Biochemist: The target is a Rap1a immunity protein domain-containing protein from Erythrobacteraceae, or possibly one domain of it: MYRHILGGIAALTFATSAQAGPADVNAQAFYVDAVELVDKGMGALFDKRTKPRMAQLKAAGQLAREENEAGKAKGKPVYCVSEAERKKGLDAKSAVRILGALPESDRRKMTLAQAWRAALIREYPCR

The starting design, an 80-residue minibinder, is: LNRSDYDGIGGLSLDELRRKKAQFEREVGEEFSRLFVAPGLFPEQPEANLPFTVDELEAFAAEKMAEFDELIAEREAEQA

The two are predicted to dock like this:
């Protein structure tokens, strides 16, 4: 009888709706580490903070991109990156700069996901 | 950053090794800076096909810095 087993599965579905992930780290804590890592240049490769912070930014970027792609499908992108900007890309120095343009008080209150989204909106406004 | 630009450094003078080491440090830092953000922000950008993974860059940098440092120490000892 498959119906009773599914009752337990239904209970599990609500548990995943607020799943914490790498992009849920505090934005100011990320920013402080990112500034320090950028300042180290090559030395950052050997810093134990590097791989976790790369994974966190990757996750934040993926979330923002997914939201923006869904928005573009509806004619309502969240941020707008020109073809030239896409080809140029970003490096760590630029990422720290655009995140740093947010007030520190905002970064202290935000997850990295929230802050990165806000930073992209500010840097790449839609016309 | 091109691996072959750093082949055969054993014939360089002390001054050349120091300059080349500084150049290497800068180029590795620039490559790392691109790696840090590239897969997370613009996955469709053509330059996302970087020549190194982070692990490959770390290994290459560690190996080459050890080579620079050994050669520089040898040249410094020769001056004494």
């Amino acid at each position: 009888m498959y119906r009773h087993i599914l009752g337990g599965i239904a209970a599990l579905t609500f548990a995943t709706s607020a799943q914490a992930g790498p992009a849920d780290v505090n934005a100011q804590a990320f920013y402080v580490d990112a500034v320090e890592l950028v300042d180290k240049g090559m030395g950052a490769l050997f810093d134990k903070r590097t791989k976790p912070r790369m994974a966190q930014l990757k996750a934040a970027g993926q979330l923002a991109r997914e939201e923006n792609e869904a928005g573009k499908a509806k004619g309502k992108p969240v941020y707008c990156v020109s073809e030239a900007e896409r080809k140029k890309g970003l490096d760590a120095k630029s990422a720290v700069r655009i995140l740093g343009a947010l007030p520190e008080s905002d970064r202290r209150k935000m997850t990295l996901a929230q802050a990165w989204r806000a930073a992209l909106i500010r840097e790449y406004p839609c016309r | 950053l091109n691996r072959s630009d750093y082949d055969g450094i054993g014939g360089l003078s002390l001054d050349e090794l120091r300059r080349k080491k500084a150049q290497f440090e800068r180029e590795v830092g620039e490559e790392f800076s691109r790696l840090f953000v590239a897969p997370g922000l613009f996955p469709e950008q053509p330059e996302a096909n970087l020549p190194f993974t982070v692990d490959e860059l770390e290994a290459f940098a560690a190996e080459k810095m050890a080579e620079f440092d050994e050669l520089i120490a040898e040249r410094e000892a020769e001056q004494a």

Where do they meet?

Structural biologist: The binder uses two helices and the loop between them. Its first helix sets Phe32 against target Ala44, Leu45 and Thr50, and Phe36 among target Phe30, Arg53, Met54, Leu57 and Ala92. Its loop passes target Arg65, Arg86 and Trp116, while its second helix covers target Met42, Leu45, Phe46 and Lys51. All structures and effects here come from computation, not experiment.

Biochemist: Let's compare each mutant with the best design so far, the template. Does Glu44Tyr make it bind better?

Structural biologist: No, predicted binding stays about the same. In the binder's loop, Glu44 rests against target Arg86, whereas tyrosine only grazes target Arg65. That Arg86 contact seems dispensable, and the template is unchanged.

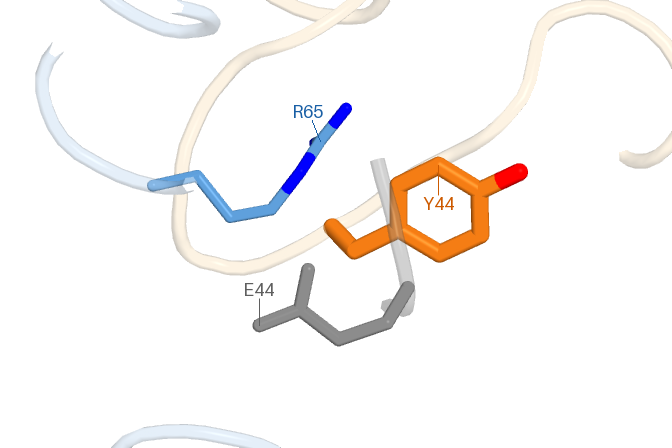
Glu44Tyr near target Arg65, with the old binder laid onto the new pose, the old side chain gray, the new one orange and target residues blue. These views use one predicted model apiece and draw its polar contacts as dashes; the text counts only contacts that most of the models share.

Biochemist: If Glu25Trp and Phe32Met were the only differences, would binding remain the same?

Structural biologist: No, it is predicted to fall sharply. Both sit in the first helix. Trp25 keeps the contact with target Met42, but Met32 holds only target Leu45, giving up Ala44 and Thr50. Binder Val54 picks up target Lys51. Losing the broad aromatic ring may be the cost, though the substitutions aren't separated.

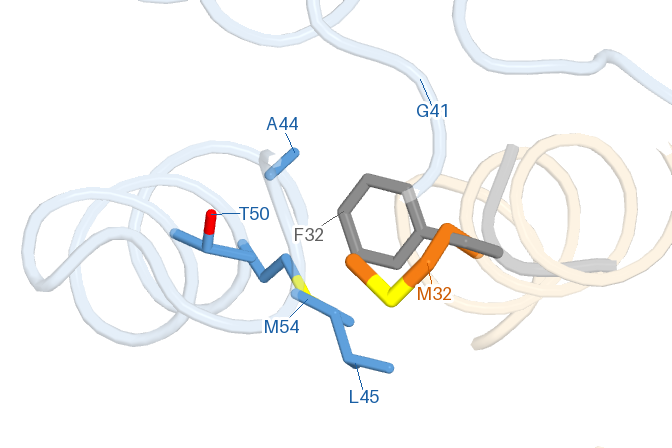
Phe32Met with target Gly41, Ala44, Leu45, Thr50 and Met54.

Biochemist: True or false: Glu44Asp strengthens binding.

Structural biologist: False; computed binding is essentially unchanged. The shorter side chain keeps its negative charge and still lies against target Arg86, so the extra reach seems unimportant. Glu44 stays.

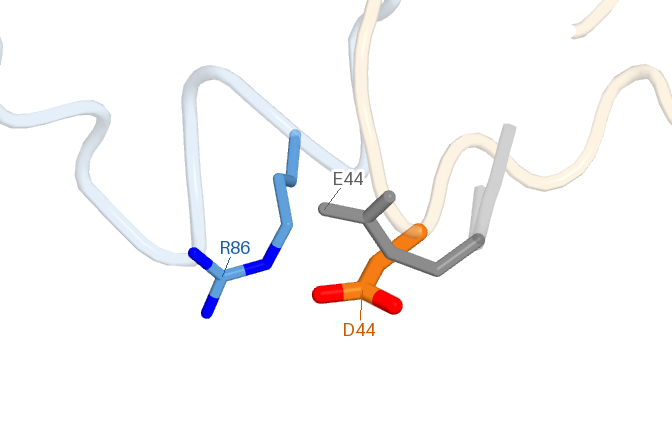
Glu44Asp beside target Arg86.

Biochemist: What happens to binding with Arg34Met and Pro43Gln?

Structural biologist: It is expected to stay put. In the first helix, Met34 settles against target Asp91, which arginine only skims. In the loop, Gln43 loosens proline's contact with target Arg65, and binder Glu44 leaves target Arg86. These shifts may cancel or simply matter little; neither substitution is kept.

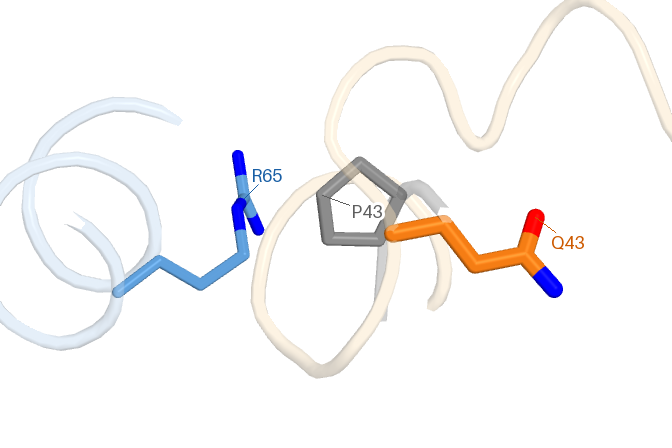
Pro43Gln beside target Arg65.

Biochemist: Do Phe32Glu and Glu47Asp make a better or a worse binder?

Structural biologist: A worse one, by prediction. Glu32 still meets target Ala44 and Leu45, even hydrogen bonding to the Leu45 backbone, but loses Thr50. Binder Val54 again gains target Lys51. Loop position 47 has no lasting contact with either side chain, so I suspect the penalty comes from putting a charge on a largely nonpolar patch.

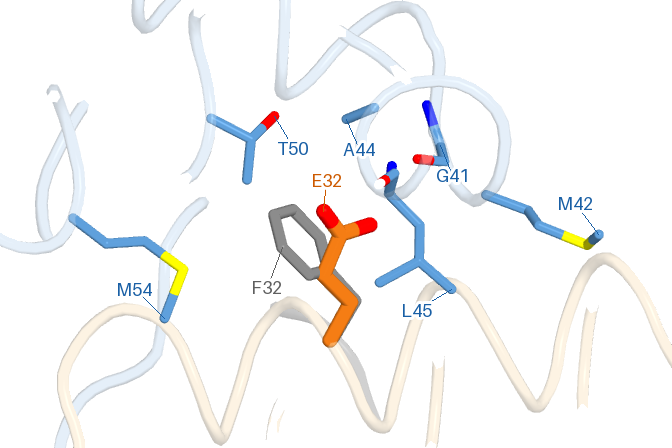
Phe32Glu with target Gly41, Met42, Ala44, Leu45, Thr50 and Met54.

Biochemist: What is the expected affinity change for Leu35Phe with Glu47Asn?

Structural biologist: A large predicted decrease. In the first helix, Phe35 presses on target Met54, which leucine hardly reaches, and binder Phe32 now meets it too. Meanwhile binder Phe36 loses target Phe30 and Arg53, and Asn47 stays unengaged. The added ring may unseat its neighbour, although this pair doesn't isolate that effect.

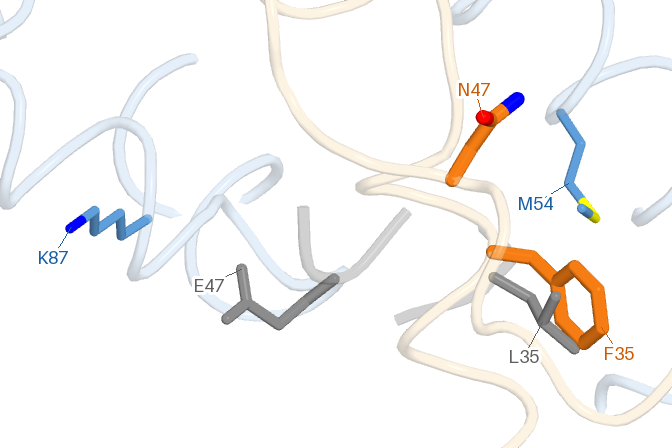
Leu35Phe and Glu47Asn with target Met54 and Lys87.

Biochemist: Does Phe36Tyr improve binding?

Structural biologist: No, it is predicted to bind worse. Tyrosine keeps target Arg53, Met54 and Ala92 but loses target Phe30 and Leu57, while binder Phe32 gains target Met54. The only addition is a hydroxyl, which suggests that this hydrophobic pocket lacks room or a polar partner for it.

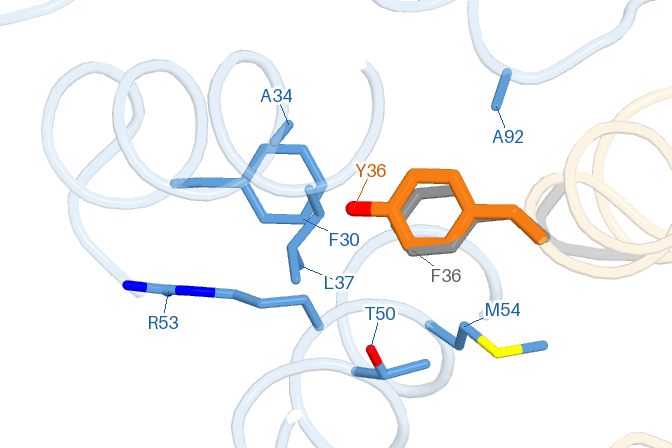
Phe36Tyr among target Phe30, Ala34, Leu37, Thr50, Arg53, Met54 and Ala92.

Biochemist: With Pro46Asp alone, would binding remain the same?

Structural biologist: No, it is predicted to increase. This loop proline has no persistent partner, whereas aspartate forms a salt bridge with target Arg65. Pairing with that positive charge plausibly explains the gain. This mutant becomes the template.

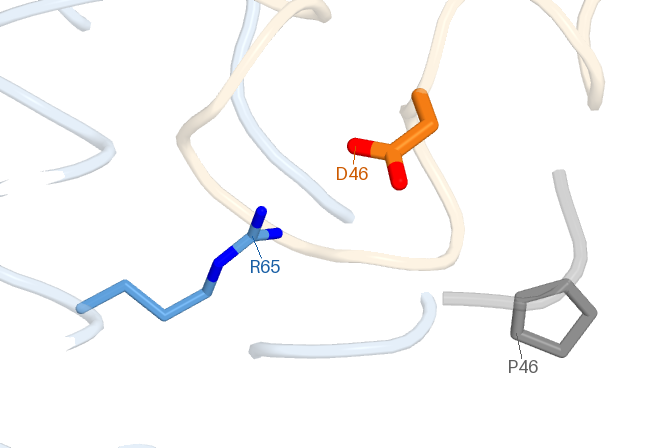
Pro46Asp beside target Arg65, with the old binder laid onto the new pose.

Biochemist: True or false: Gly40Ala strengthens binding.

Structural biologist: False; modelled binding hardly moves. The loop glycine shares a backbone hydrogen bond with target Gln62. Alanine instead touches target Leu57 and Trp116, bonding to the latter through its own backbone. The backbone of binder Pro39 gains a bond to target Arg65, but Asp46 loses its bridge. It looks like an even trade, and Gly40 stays.

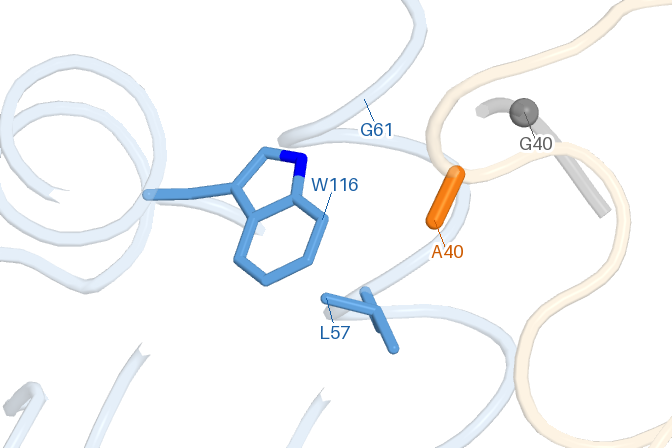
Gly40Ala with target Leu57, Gly61 and Trp116, the old binder laid onto the new pose.

Biochemist: What happens with Ala22Arg and Glu44Asp?

Structural biologist: Predicted binding stays level. First-helix position 22 doesn't engage the target as either residue. In this template Glu44 forms a salt bridge with target Arg86, while Asp44 only brushes it, so that bridge appears to contribute little. Neither is carried forward.

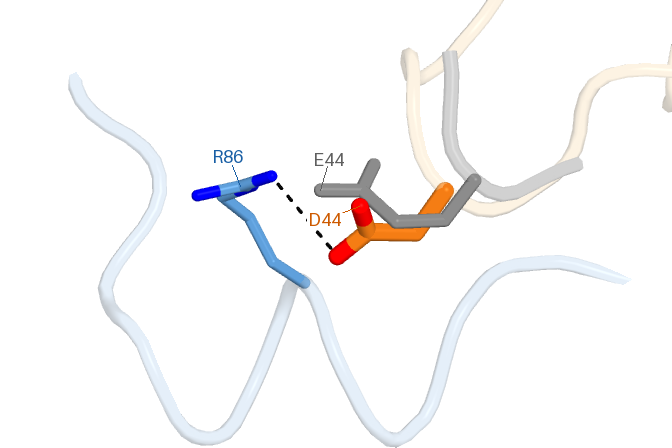
Glu44Asp near target Arg86.

Biochemist: Is the binder better or worse with Leu57Phe and Ala61Phe?

Structural biologist: Far worse, as computed. In the template's second helix, Leu57 lies against target Leu45, and Ala61 sits just within reach of target Met42, Leu45 and Phe46. The mutant can't be placed reliably, so its contacts offer no explanation. Crowding by the bulky rings is only a guess.

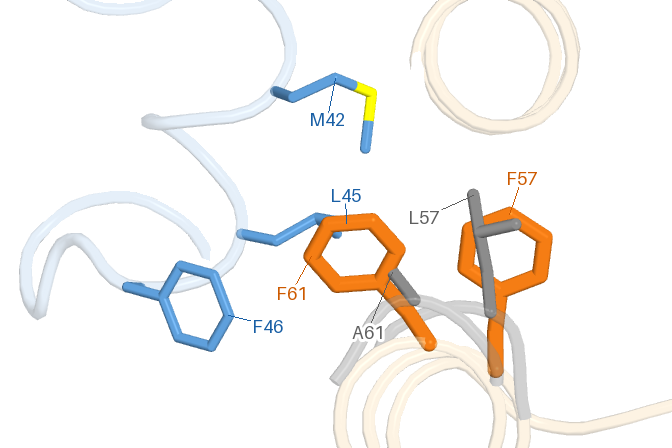
Leu57Phe and Ala61Phe with target Met42, Leu45 and Phe46.

Biochemist: What affinity change is expected from Pro43Asp with Gln45Asp?

Structural biologist: None to speak of is predicted. Position 43 swaps contact with target Arg65 for a salt bridge to target Arg86. Position 45 loses target Gly89 and a hydrogen bond to the target's Leu90 backbone. Binder Glu44 and Asp46 lose their bridges too, so more loop acid seems merely to reshuffle the pairings. The template stands.

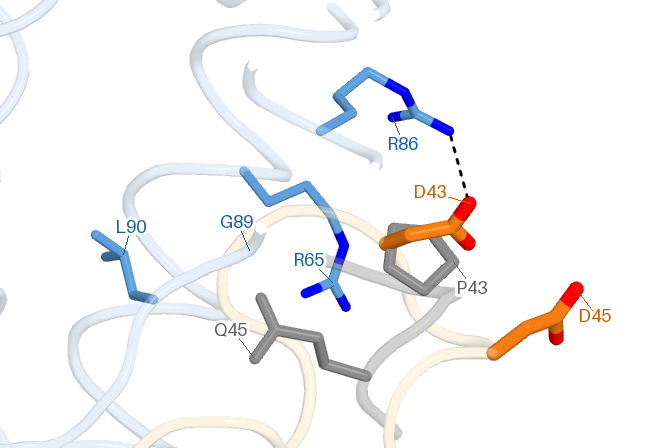
Pro43Asp and Gln45Asp with target Arg65, Arg86, Gly89 and Leu90.

Biochemist: Does Gly40Ser make it bind better?

Structural biologist: No, predicted binding is about the same. Much like alanine, serine exchanges the bond to target Gln62 for contact with target Leu57 and a backbone bond to target Trp116. Binder Pro39 bonds to target Arg65, Asp46 loses its bridge, and Phe42 leaves target Leu90. Small residues seem interchangeable here, and glycine remains.

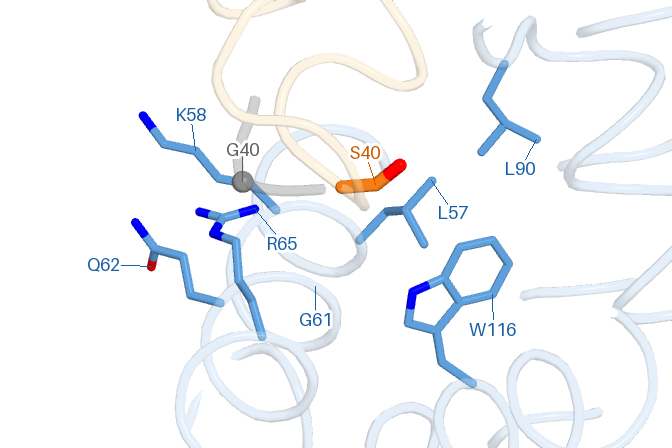
Gly40Ser with target Leu57, Lys58, Gly61, Gln62, Arg65, Leu90 and Trp116.

Biochemist: If Val28Ala and Val54Ile were the only differences, would binding hold steady?

Structural biologist: No, it is computed to rise. In the second helix, the larger Ile54 keeps target Met54 and adds Lys51. In the first, Ala28 still touches target Met42, which binder Phe24 and Ala61 now contact as well, although binder Phe42 loses target Leu90. Trimming one side chain and extending another may seat the helices more snugly. Both enter the template, with the credit unresolved.

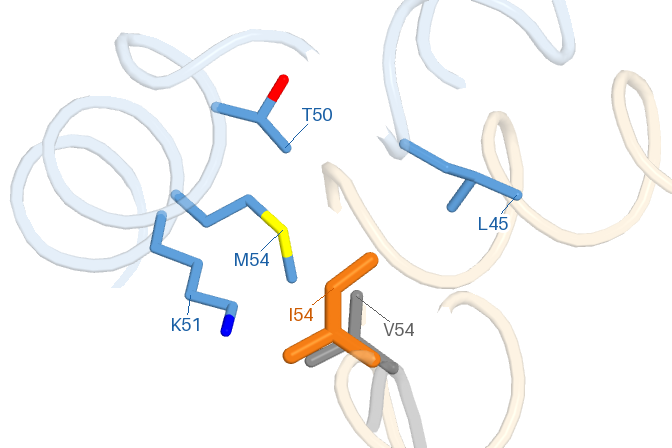
Val54Ile with target Leu45, Thr50, Lys51 and Met54.

Biochemist: True or false: Leu41Ala with Glu44Asp strengthens binding.

Structural biologist: False; the prediction is essentially unchanged. Loop Leu41 lies against target Leu120 and Tyr124, whereas alanine just skims target Gly61 and Trp116. Asp44 keeps the bridge to target Arg86. Binder Phe42 leaves that arginine and gains target Leu90 and Tyr124, and binder Gln45 also meets Leu90, so neighbours may compensate. Neither substitution is kept.

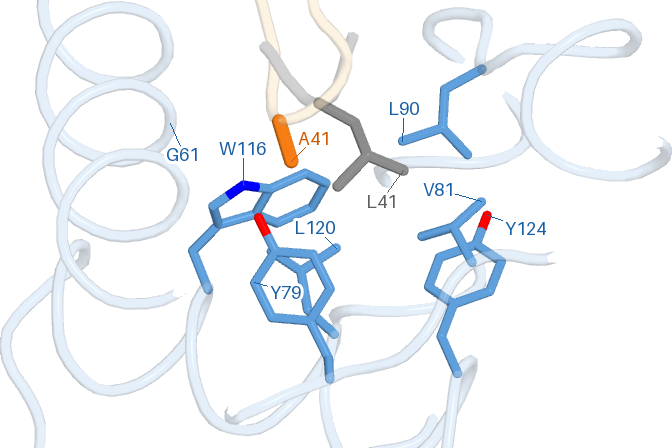
Leu41Ala with target Gly61, Tyr79, Val81, Leu90, Trp116, Leu120 and Tyr124.

Biochemist: What happens in the Leu41Glu mutant?

Structural biologist: Binding is expected to stay put. Glutamate trades leucine's nonpolar contacts for a hydrogen bond to target Tyr79 and a salt bridge with target Arg86. Binder Phe42 again picks up target Leu90 and Tyr124, while Asp46 loses its bridge. This region apparently offers polar partners as well as greasy ones. Leu41 stays.

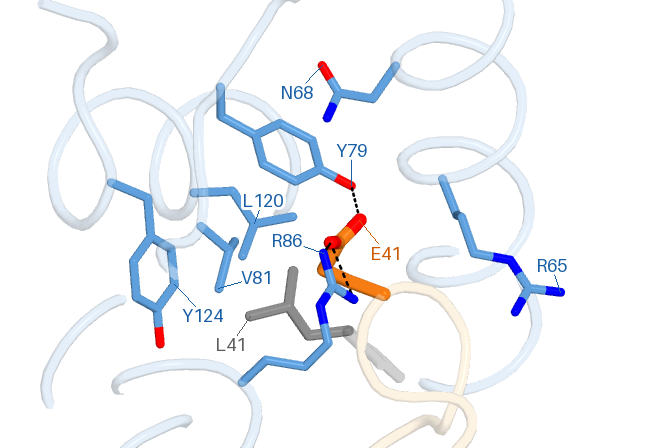
Leu41Glu with target Arg65, Asn68, Tyr79, Val81, Arg86, Leu120 and Tyr124.

Biochemist: Do Glu25Ile and Pro39Gly give a better or a worse binder?

Structural biologist: A better one, by prediction. Ile25 keeps the contact with target Met42, now with a nonpolar side chain. Gly39 gives up proline's packing against target Lys58 and only grazes that helix. Nearby, the backbones of binder Gly40 and Leu41 gain hydrogen bonds to target Trp116 and Arg65, respectively, and Leu41 reaches target Leu90. Binder Ser33 loses its backbone-to-backbone bond with target Ala92, and binder Glu58 its bridge to target Lys51. A better match to methionine, a more pliable loop, or both could be responsible. Both join the template.

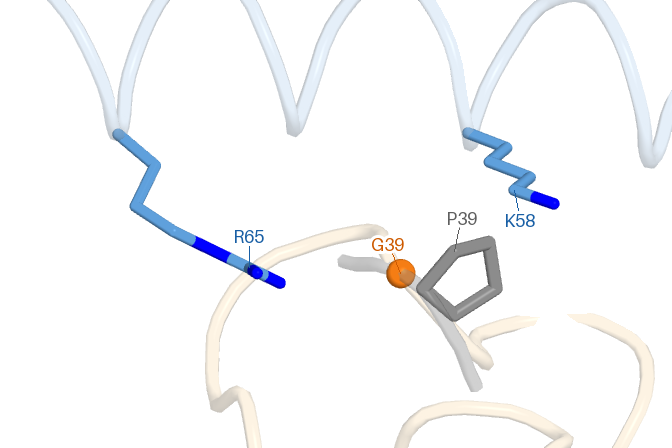
Pro39Gly with target Lys58 and Arg65.

Biochemist: What is the expected affinity change for Ser33Lys with Leu41Trp?

Structural biologist: Nothing appreciable is predicted. In the first helix, Lys33 replaces serine's hydrogen bond to the target's Ala92 backbone with packing against target Val38 and Ala92. Trp41 spreads over target Val81, Arg86, Gly89, Leu90 and Tyr124, bonding to the Arg86 backbone but dropping leucine's bond to target Arg65. Binder Glu58 regains its bridge, while binder Phe42 and Gln45 lose target Gly89. The large ring seems mostly to take over its neighbours' ground, so the template holds.

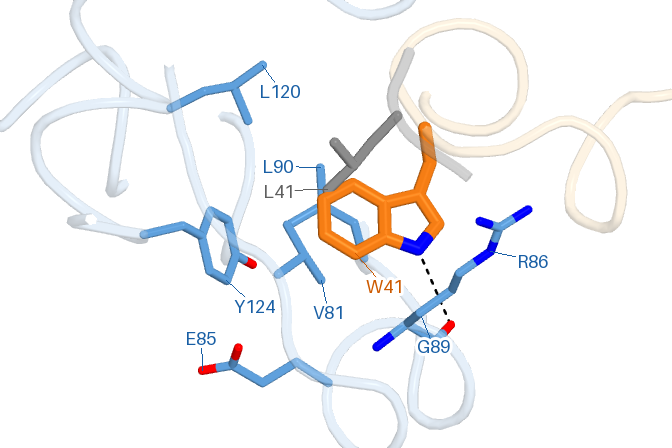
Leu41Trp with target Val81, Glu85, Arg86, Gly89, Leu90, Leu120 and Tyr124.

Biochemist: Which design ranks best overall?

Structural biologist: The one carrying Glu25Ile, Val28Ala, Pro39Gly, Pro46Asp and Val54Ile: LNRSDYDGIGGLSLDELRRKKAQFIREAGEEFSRLFVAGGLFPEQDEANLPFTIDELEAFAAEKMAEFDELIAEREAEQA

It is predicted to bind far better than the start, and its interface is modelled with confidence.

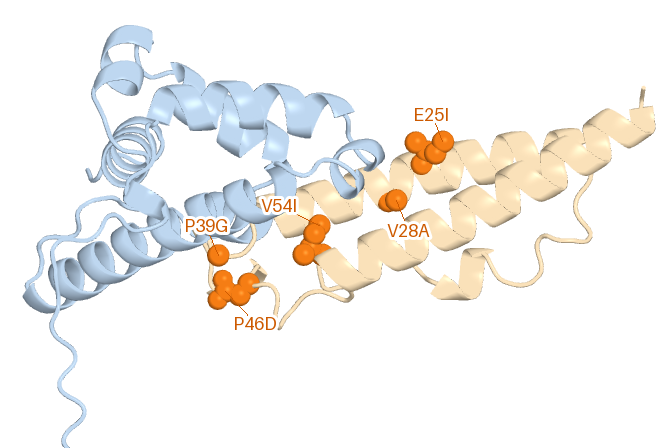
The whole final complex, with the target pale blue, the binder pale orange and side chains that differ from the start as orange spheres.

Biochemist: So what does this target want from a binder?

Structural biologist: The predictions favor a closely fitted hydrophobic core: binder Phe32 against target Ala44, Leu45 and Thr50, and binder Phe36 in the pocket by target Phe30 and Leu57. Around target Met42 they favor a nonpolar set of binder Phe24, Ile25, Ala28, Ala61 and Met65, with binder Ile54 beside target Lys51 and Met54, though the evidence for the substitutions there comes from pairs.

In the binder's loop, they favor aspartate at 46 near target Arg65, although several mutants lose that bridge without a net cost. The best design also has glycine at 39 and backbone bonds to target Trp116 and Arg65. Binder position 40 accepts small residues, and 41, 43 and 44 tolerate varied chemistry without gain.

What they disfavor lies in the binder's helices: a hydroxyl on the ring at 36 and, judging from paired substitutions, methionine or glutamate at 32 and added aromatic bulk at 35 or at 57 and 61.